Q: The target is a protein tyrosine phosphatase with this sequence: MSEPYRVTFVCSGNICRSPMAEAVFRRCVAQAGLDGQVEVDSSGTGSWHVGEPADWRAVEALRGRGYACDHRARQFSADWFDRYDLIVAMDQGHVRALRRLAPDTQAAWKVRLLREFDPAAGDDLDVPDPYYGGQADFEHVLDLIEAACPALLDEVRRGLKEKSASSRHPAELPGQPAEGGGPTTGPAATPLPGEPR

The starting minibinder is: MTNEEQYILYLHQLKQAKDHYGFILREYQDAKANPGNWTKEEVKGIIKELPQLKRIKKELKKLIKAQALKVLRDNQ

Backbone model:
Amino acid sequence: MSEPYRVTFVCSGNICRSPMAEAVFRRCVAQAGLDGQVEVDSSGTGSWHVGEPADWRAVEALRGRGYACDHRARQFSADWFDRYDLIVAMDQGHVRALRRLAPDTQAAWKVRLLREFDPAAGDDLDVPDPYYGGQADFEHVLDLIEAACPALLDEVRRGLKEKSASSRHPAELPGQPAEGGGPTTGPAATPLPGEPR
Amino acid sequence: MTNEEQYILYLHQLKQAKDHYGFILREYQDAKANPGNWTKEEVKGIIKELPQLKRIKKELKKLIKAQALKVLRDNQ
Repeated sequence: MSEPYRVTFVCSGNICRSPMAEAVFRRCVAQAGLDGQVEVDSSGTGSWHVGEPADWRAVEALRGRGYACDHRARQFSADWFDRYDLIVAMDQGHVRALRRLAPDTQAAWKVRLLREFDPAAGDDLDVPDPYYGGQADFEHVLDLIEAACPALLDEVRRGLKEKSASSRHPAELPGQPAEGGGPTTGPAATPLPGEPR
Repeated sequence: MTNEEQYILYLHQLKQAKDHYGFILREYQDAKANPGNWTKEEVKGIIKELPQLKRIKKELKKLIKAQALKVLRDNQ
């Protein structure tokens, strides 16, 4: 088996939304028998909580649903784009920050919105920031994360298969893994996540 | 949580709101100076976020003042 498929969840401070998403998805991966092949972590676009544990309200919400959380906040660095196969942003502001940090289009293509994977989501694909709210806001965030996880796991399975095939003979997989279902015509045919139009 | 602990939490929350506002304000200023570097949707998001953060800062300042009085009463 080649290198693991690496997924990171990204919010602003990395103490609320993204640690909760990390915990939920890590269990989803383990229940699917993929924890030897898929690695899950999280980070933030800002630095203001680096080194801090997850917010106690996030931990309480996770514990109440049986999730484990052992976490220290980190700031996403520009050189980490090569480290991850999938970068899952919690809201449009995180997509915006990550895309401006990305060194090129291939790196930016790795950025997806979490709620893109929620089949019941409407036009609002943001996971709201619970930090300034109460426990009910954290429970709501968990609901949104859990709703997205099944389809996210399907995407990770597809990506894992493609990554394994590429690592055997990188030159034998022309173009497809980098684009997934990308455009064959004009530069804007398949816009990156968070690029409207 | 004691009144003093709540007061300190509000101070930390205000600092984060200020830092986050500063980040978004820099995006706004860049979007005004370099409009071709930003999509319409990106600008729309920036314009939506600034007043939300400004409101959060304002409410936290009110909460801090009220909480400071509770701490003073505890120390009498």

A: Every structure and outcome here comes from a computer prediction, with no experiment to confirm it.

Q: The first trial changes the binder's tryptophan 38 to serine. What happens?

A: Trp38 sits in a loop, with unknown contacts because the starting design has no reliable placement on the target. Computed binding goes down, so the start remains the reference, the best design so far. The variant's placement is uncertain too.

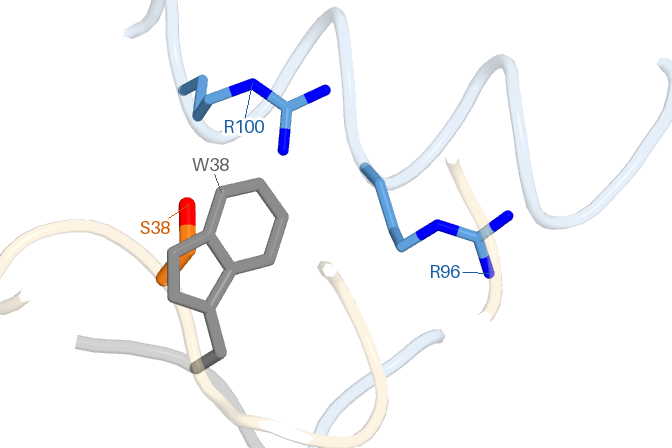
Tryptophan 38 to serine, with the old side chain gray, the new one orange, and target Arg96 and Arg100 blue. In every panel, a dashed line is a polar contact in that particular model; the description keeps to bonds found in a majority of the models.

Q: What about glutamine 13 to histidine?

A: Gln13, in the first helix, has no established partners. Computed binding drops, and there are no dependable contacts to explain why.

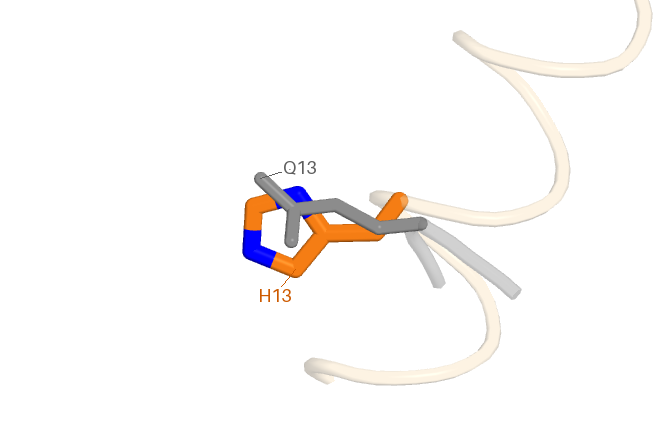
Glutamine 13 to histidine, with the old binder overlaid on the new pose.

Q: And glutamate 27 to tyrosine?

A: Glu27 lies further along that helix, its partners also unknown. Trading its charge for an aromatic ring lowers computed binding, and the placement stays unresolved.

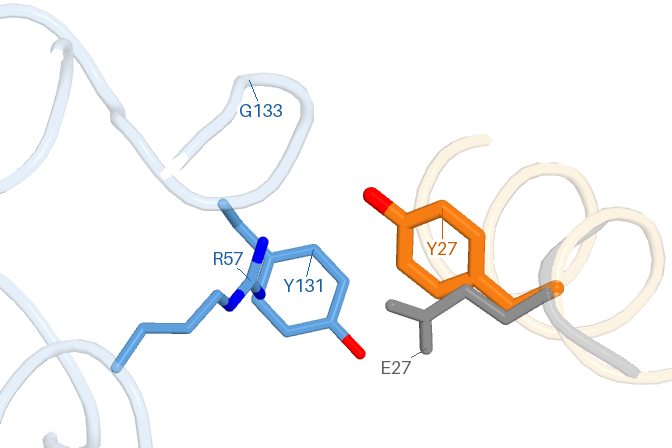
Glutamate 27 to tyrosine, overlaid in the new pose, with target Arg57, Tyr131 and Gly133.

Q: Threonine 39 to histidine?

A: Thr39 is a loop residue with no assignable contacts. Computed binding is about level, the binder still has no settled position, and the substitution is left behind.

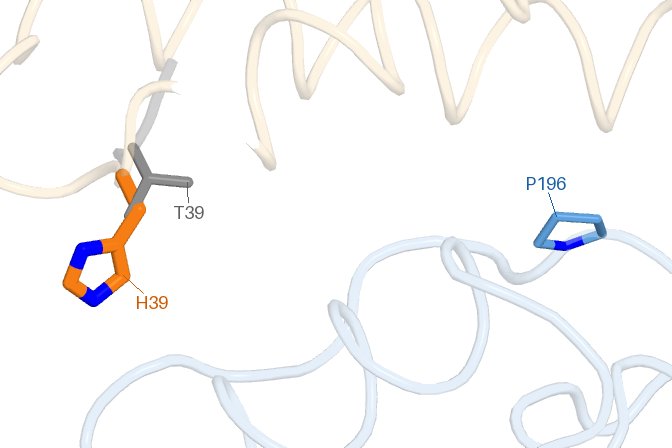
Threonine 39 to histidine, with target Pro196.

Q: How does glutamate 27 to isoleucine fare?

A: With Glu27's contacts still unknown, computed binding goes down. Both replacements remove a negative charge, which may matter, but neither gives a trustworthy pose.

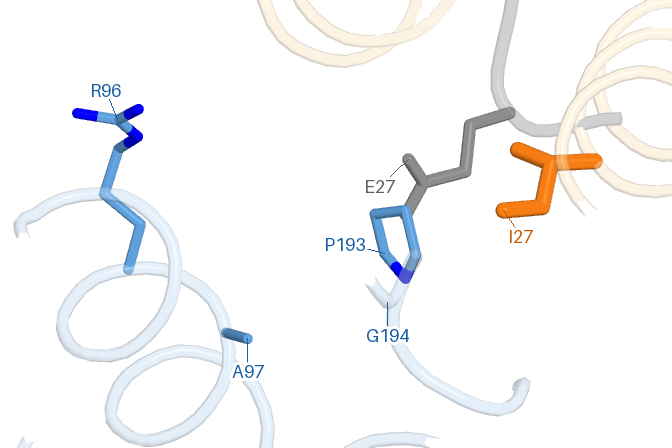
Glutamate 27 to isoleucine, with target Arg96, Ala97, Pro193 and Gly194.

Q: And glutamine 16 to asparagine?

A: Gln16 is in the first helix, without defined partners. Computed binding goes up sharply, and this variant becomes the reference. Asn16 hydrogen bonds to the target's Trp48, His49 and Tyr132 and rests against Tyr131. Asparagine keeps the amide but is one carbon shorter, which probably lets it fit among these loop residues while the helix sits close.

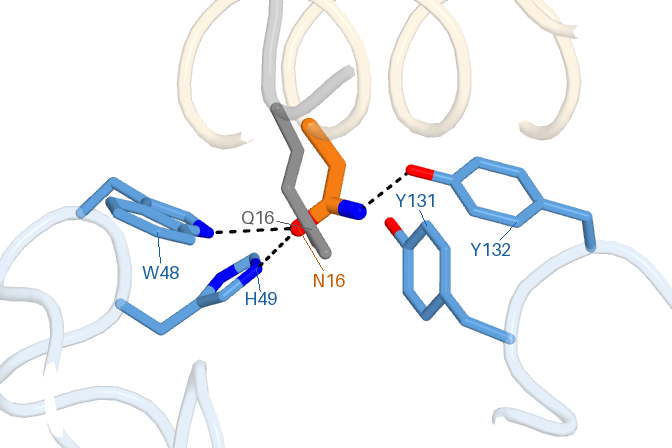
Glutamine 16 to asparagine, with target Trp48, His49, Tyr131 and Tyr132.

Q: What does glutamine 13 to glycine do?

A: In the reference, Gln13 lies against target Tyr131 and Tyr132. Computed binding falls. The binder adopts a different pose, where Gly13 only grazes target Trp56. Losing the side chain likely costs packing, and glycine may also loosen the helix.

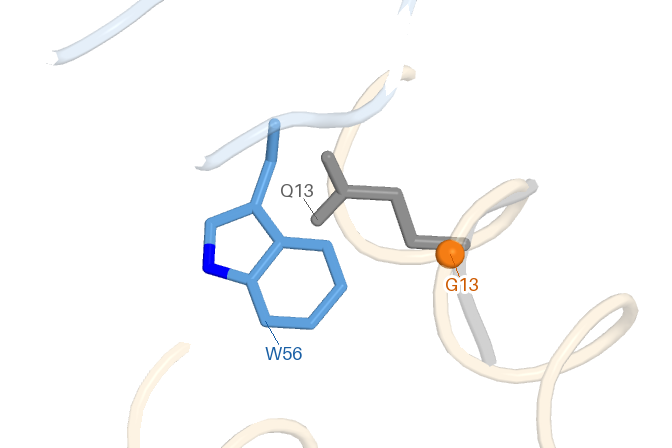
Glutamine 13 to glycine, overlaid in the new pose, with target Trp56.

Q: Aspartate 19 to histidine?

A: Asp19, in the first helix, leans on target Trp48. Computed binding goes down steeply. His19 still meets Trp48, but target Arg100 loses its salt bridge with binder Asp30 and pairs with binder Glu42 instead. That distant rearrangement may be the cost.

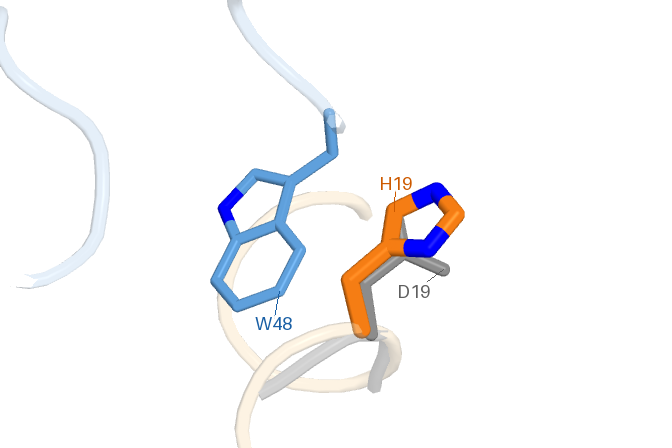
Aspartate 19 to histidine, overlaid in the new pose, with target Trp48.

Q: What about glutamine 13 to leucine?

A: Gln13 contacts target Tyr131 and Tyr132, and the substitution lowers computed binding. Leu13 touches both rings too, and binder Thr39 gains contact with target Pro196, so the contacts don't explain the loss. Perhaps a polar amide suits this spot better than a hydrocarbon.

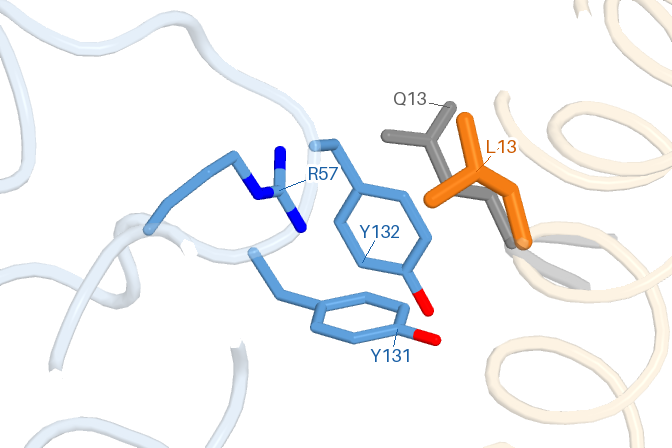
Glutamine 13 to leucine, with target Arg57, Tyr131 and Tyr132.

Q: And aspartate 19 to phenylalanine?

A: Asp19 sits against target Trp48. There is a large fall in computed binding. Phe19 keeps that contact, but the pose shifts, separating binder Phe23 from target Thr45 and binder Asp30 from target Arg100. In this reference, a bulkier residue seems to disturb contacts further along the helix.

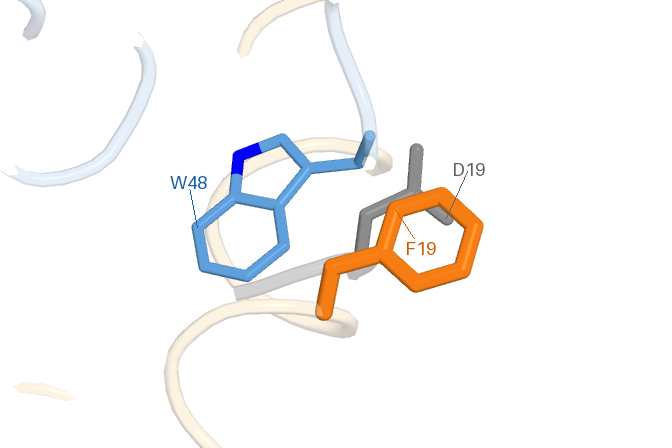
Aspartate 19 to phenylalanine, with target Trp48.

Q: Alanine 17 to serine?

A: Ala17, in the first helix, nestles against target Tyr132 and hydrogen bonds to it through the backbone. Computed binding drops sharply, and the binder can no longer be placed reliably. A hydroxyl may be too polar or too large so near the ring.

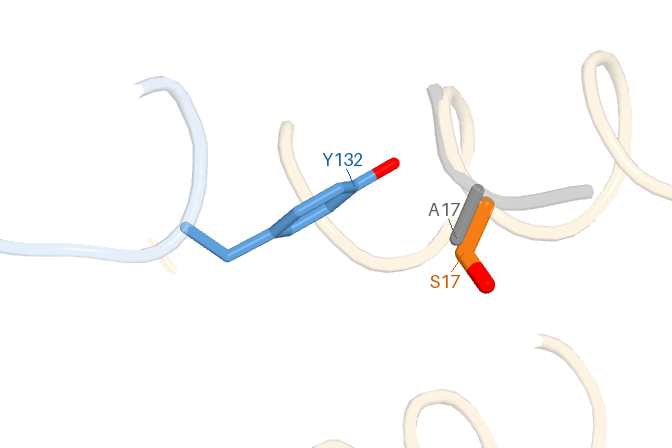
Alanine 17 to serine, overlaid on the earlier pose, with target Tyr132.

Q: The next trial combines asparagine 16 to aspartate, glutamate 27 to aspartate and aspartate 30 to glutamate. What follows?

A: All lie in the first helix. Asn16 engages target Trp48, His49, Tyr131 and Tyr132, while Glu27 and Asp30 form salt bridges with target Arg96 and Arg100, respectively. Computed binding plunges, and no dependable pose remains. Asp16 lacks the amide's hydrogen bond donor, and the other swaps alter each acid's reach. Any of these could be responsible.

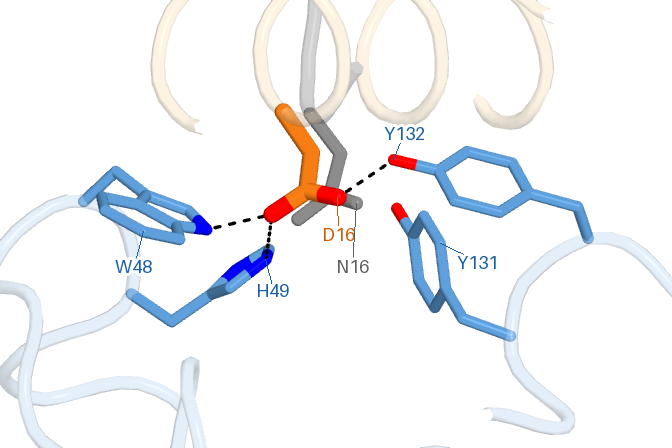
Asparagine 16 to aspartate, with target Trp48, His49, Tyr131 and Tyr132.

Q: How about histidine 12 to asparagine, lysine 57 to methionine and glutamate 59 to arginine?

A: His12, in the first helix, brushes target Tyr131, while Lys57 and Glu59, in the second, make no consistent target contact. Computed binding goes up, and all three substitutions join Asn16 in the reference. Asn12 skims target Tyr131, Arg59 just reaches target Tyr132, and Met57 has no regular partner. Such faint contacts don't explain the gain, and no single substitution can take the credit.

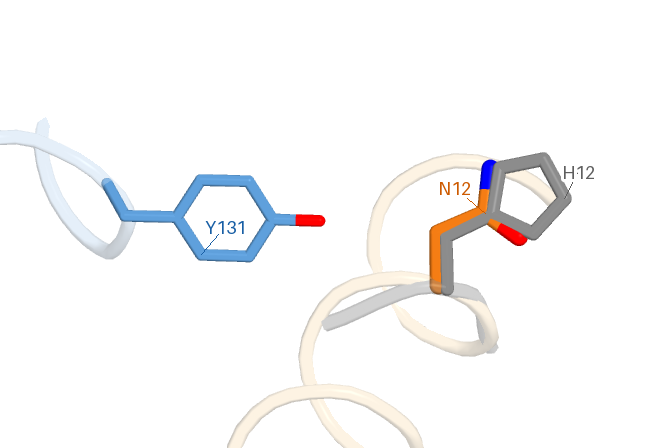
Histidine 12 to asparagine, with target Tyr131.

Q: And aspartate 19 to histidine, isoleucine 24 to valine and leucine 25 to phenylalanine?

A: Along the first helix, Asp19 meets target Trp48, Ile24 grazes target Arg96, and Leu25 has no lasting target contact. Computed binding is essentially unchanged, so the reference stays. His19, Val24 and Phe25 repeat that contact pattern. His19 was very costly earlier, so either its companions compensate or the newer reference accommodates it.

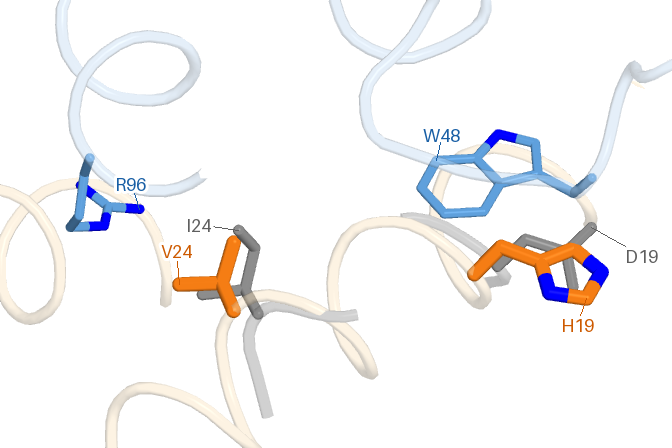
Aspartate 19 to histidine and isoleucine 24 to valine, with target Trp48 and Arg96.

Q: What does glutamine 13 to glycine do in this reference?

A: Gln13 lies against target Tyr131 and Tyr132 and now also hydrogen bonds to Tyr131's backbone. Down goes computed binding again. Gly13 hardly reaches either tyrosine. Since histidine and leucine also lose ground, glutamine's combination of shape and polarity probably matters.

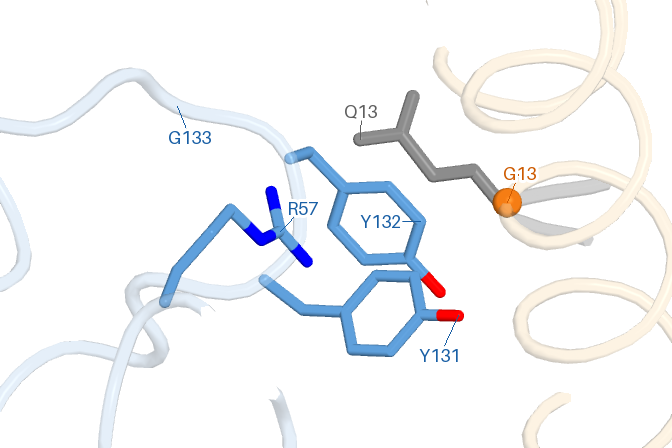
Glutamine 13 to glycine, with target Arg57, Tyr131, Tyr132 and Gly133.

Q: Isoleucine 47 to phenylalanine?

A: Ile47, in the second helix, has no persistent contact with the target. Computed binding holds steady, and the reference is kept. Phe47 finds no partner either, so the ring presumably adds nothing to the interface.

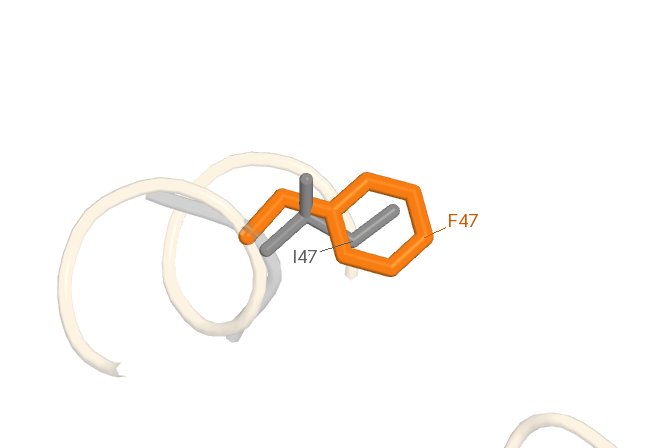
Isoleucine 47 to phenylalanine, with no target residue near enough to draw.

Q: And glutamate 49 to aspartate?

A: Glu49, in the second helix, forms a salt bridge with target Arg96. Computed binding stays about the same, and the substitution is not adopted. Asp49 preserves the bridge, suggesting that either length of acid will serve.

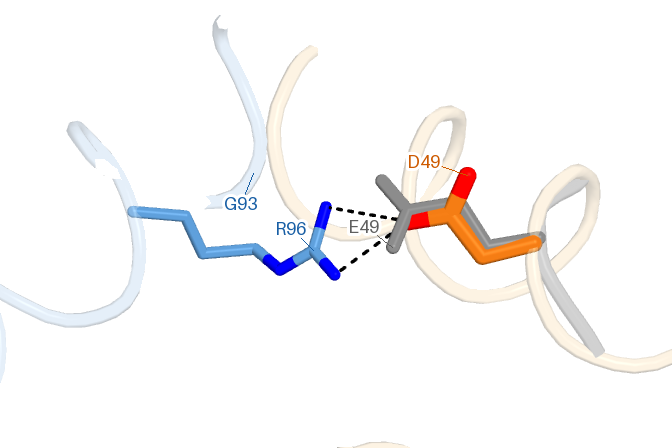
Glutamate 49 to aspartate, with target Gly93 and Arg96.

Q: Which design comes out best overall?

A: The one combining glutamine 16 to asparagine with histidine 12 to asparagine, lysine 57 to methionine and glutamate 59 to arginine. Its computed binding is far above the start's, and its interface is predicted with confidence.

Its sequence is: MTNEEQYILYLNQLKNAKDHYGFILREYQDAKANPGNWTKEEVKGIIKELPQLKRIMKRLKKLIKAQALKVLRDNQ

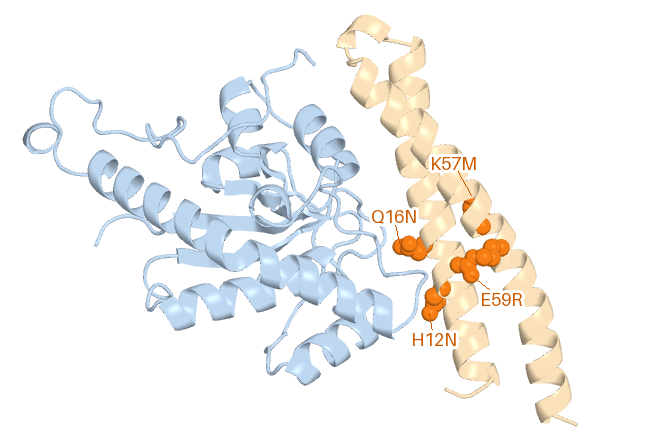
The final complex, with the target pale blue, the binder pale orange, and side chains that differ from the start as orange spheres.

Q: What does this target want from a binder?

A: The predictions favor a helix fitted closely against the target's aromatic loop residues. That means a short amide at binder position 16, hydrogen bonding to target Trp48, His49 and Tyr132, with glutamine at 13 and a small alanine at 17 beside the tyrosines. Binder Asp19, His20 and Phe23 cover target Trp48, while hydrophobic Ile56 and Leu60 meet target Tyr132, though of these only position 19 is varied.

They also favor acids facing the target's helical arginines: binder Glu27 and Glu49 for Arg96, and Asp30 for Arg100, with binder Trp38 lying against both. Aspartate does about as well at 49.

The predictions argue against glycine, leucine or histidine at 13, serine at 17, and making 16 acidic while resizing the acids at 27 and 30. Rings at 19 are risky: alone they sharply lower computed binding, although histidine is tolerated in one combination.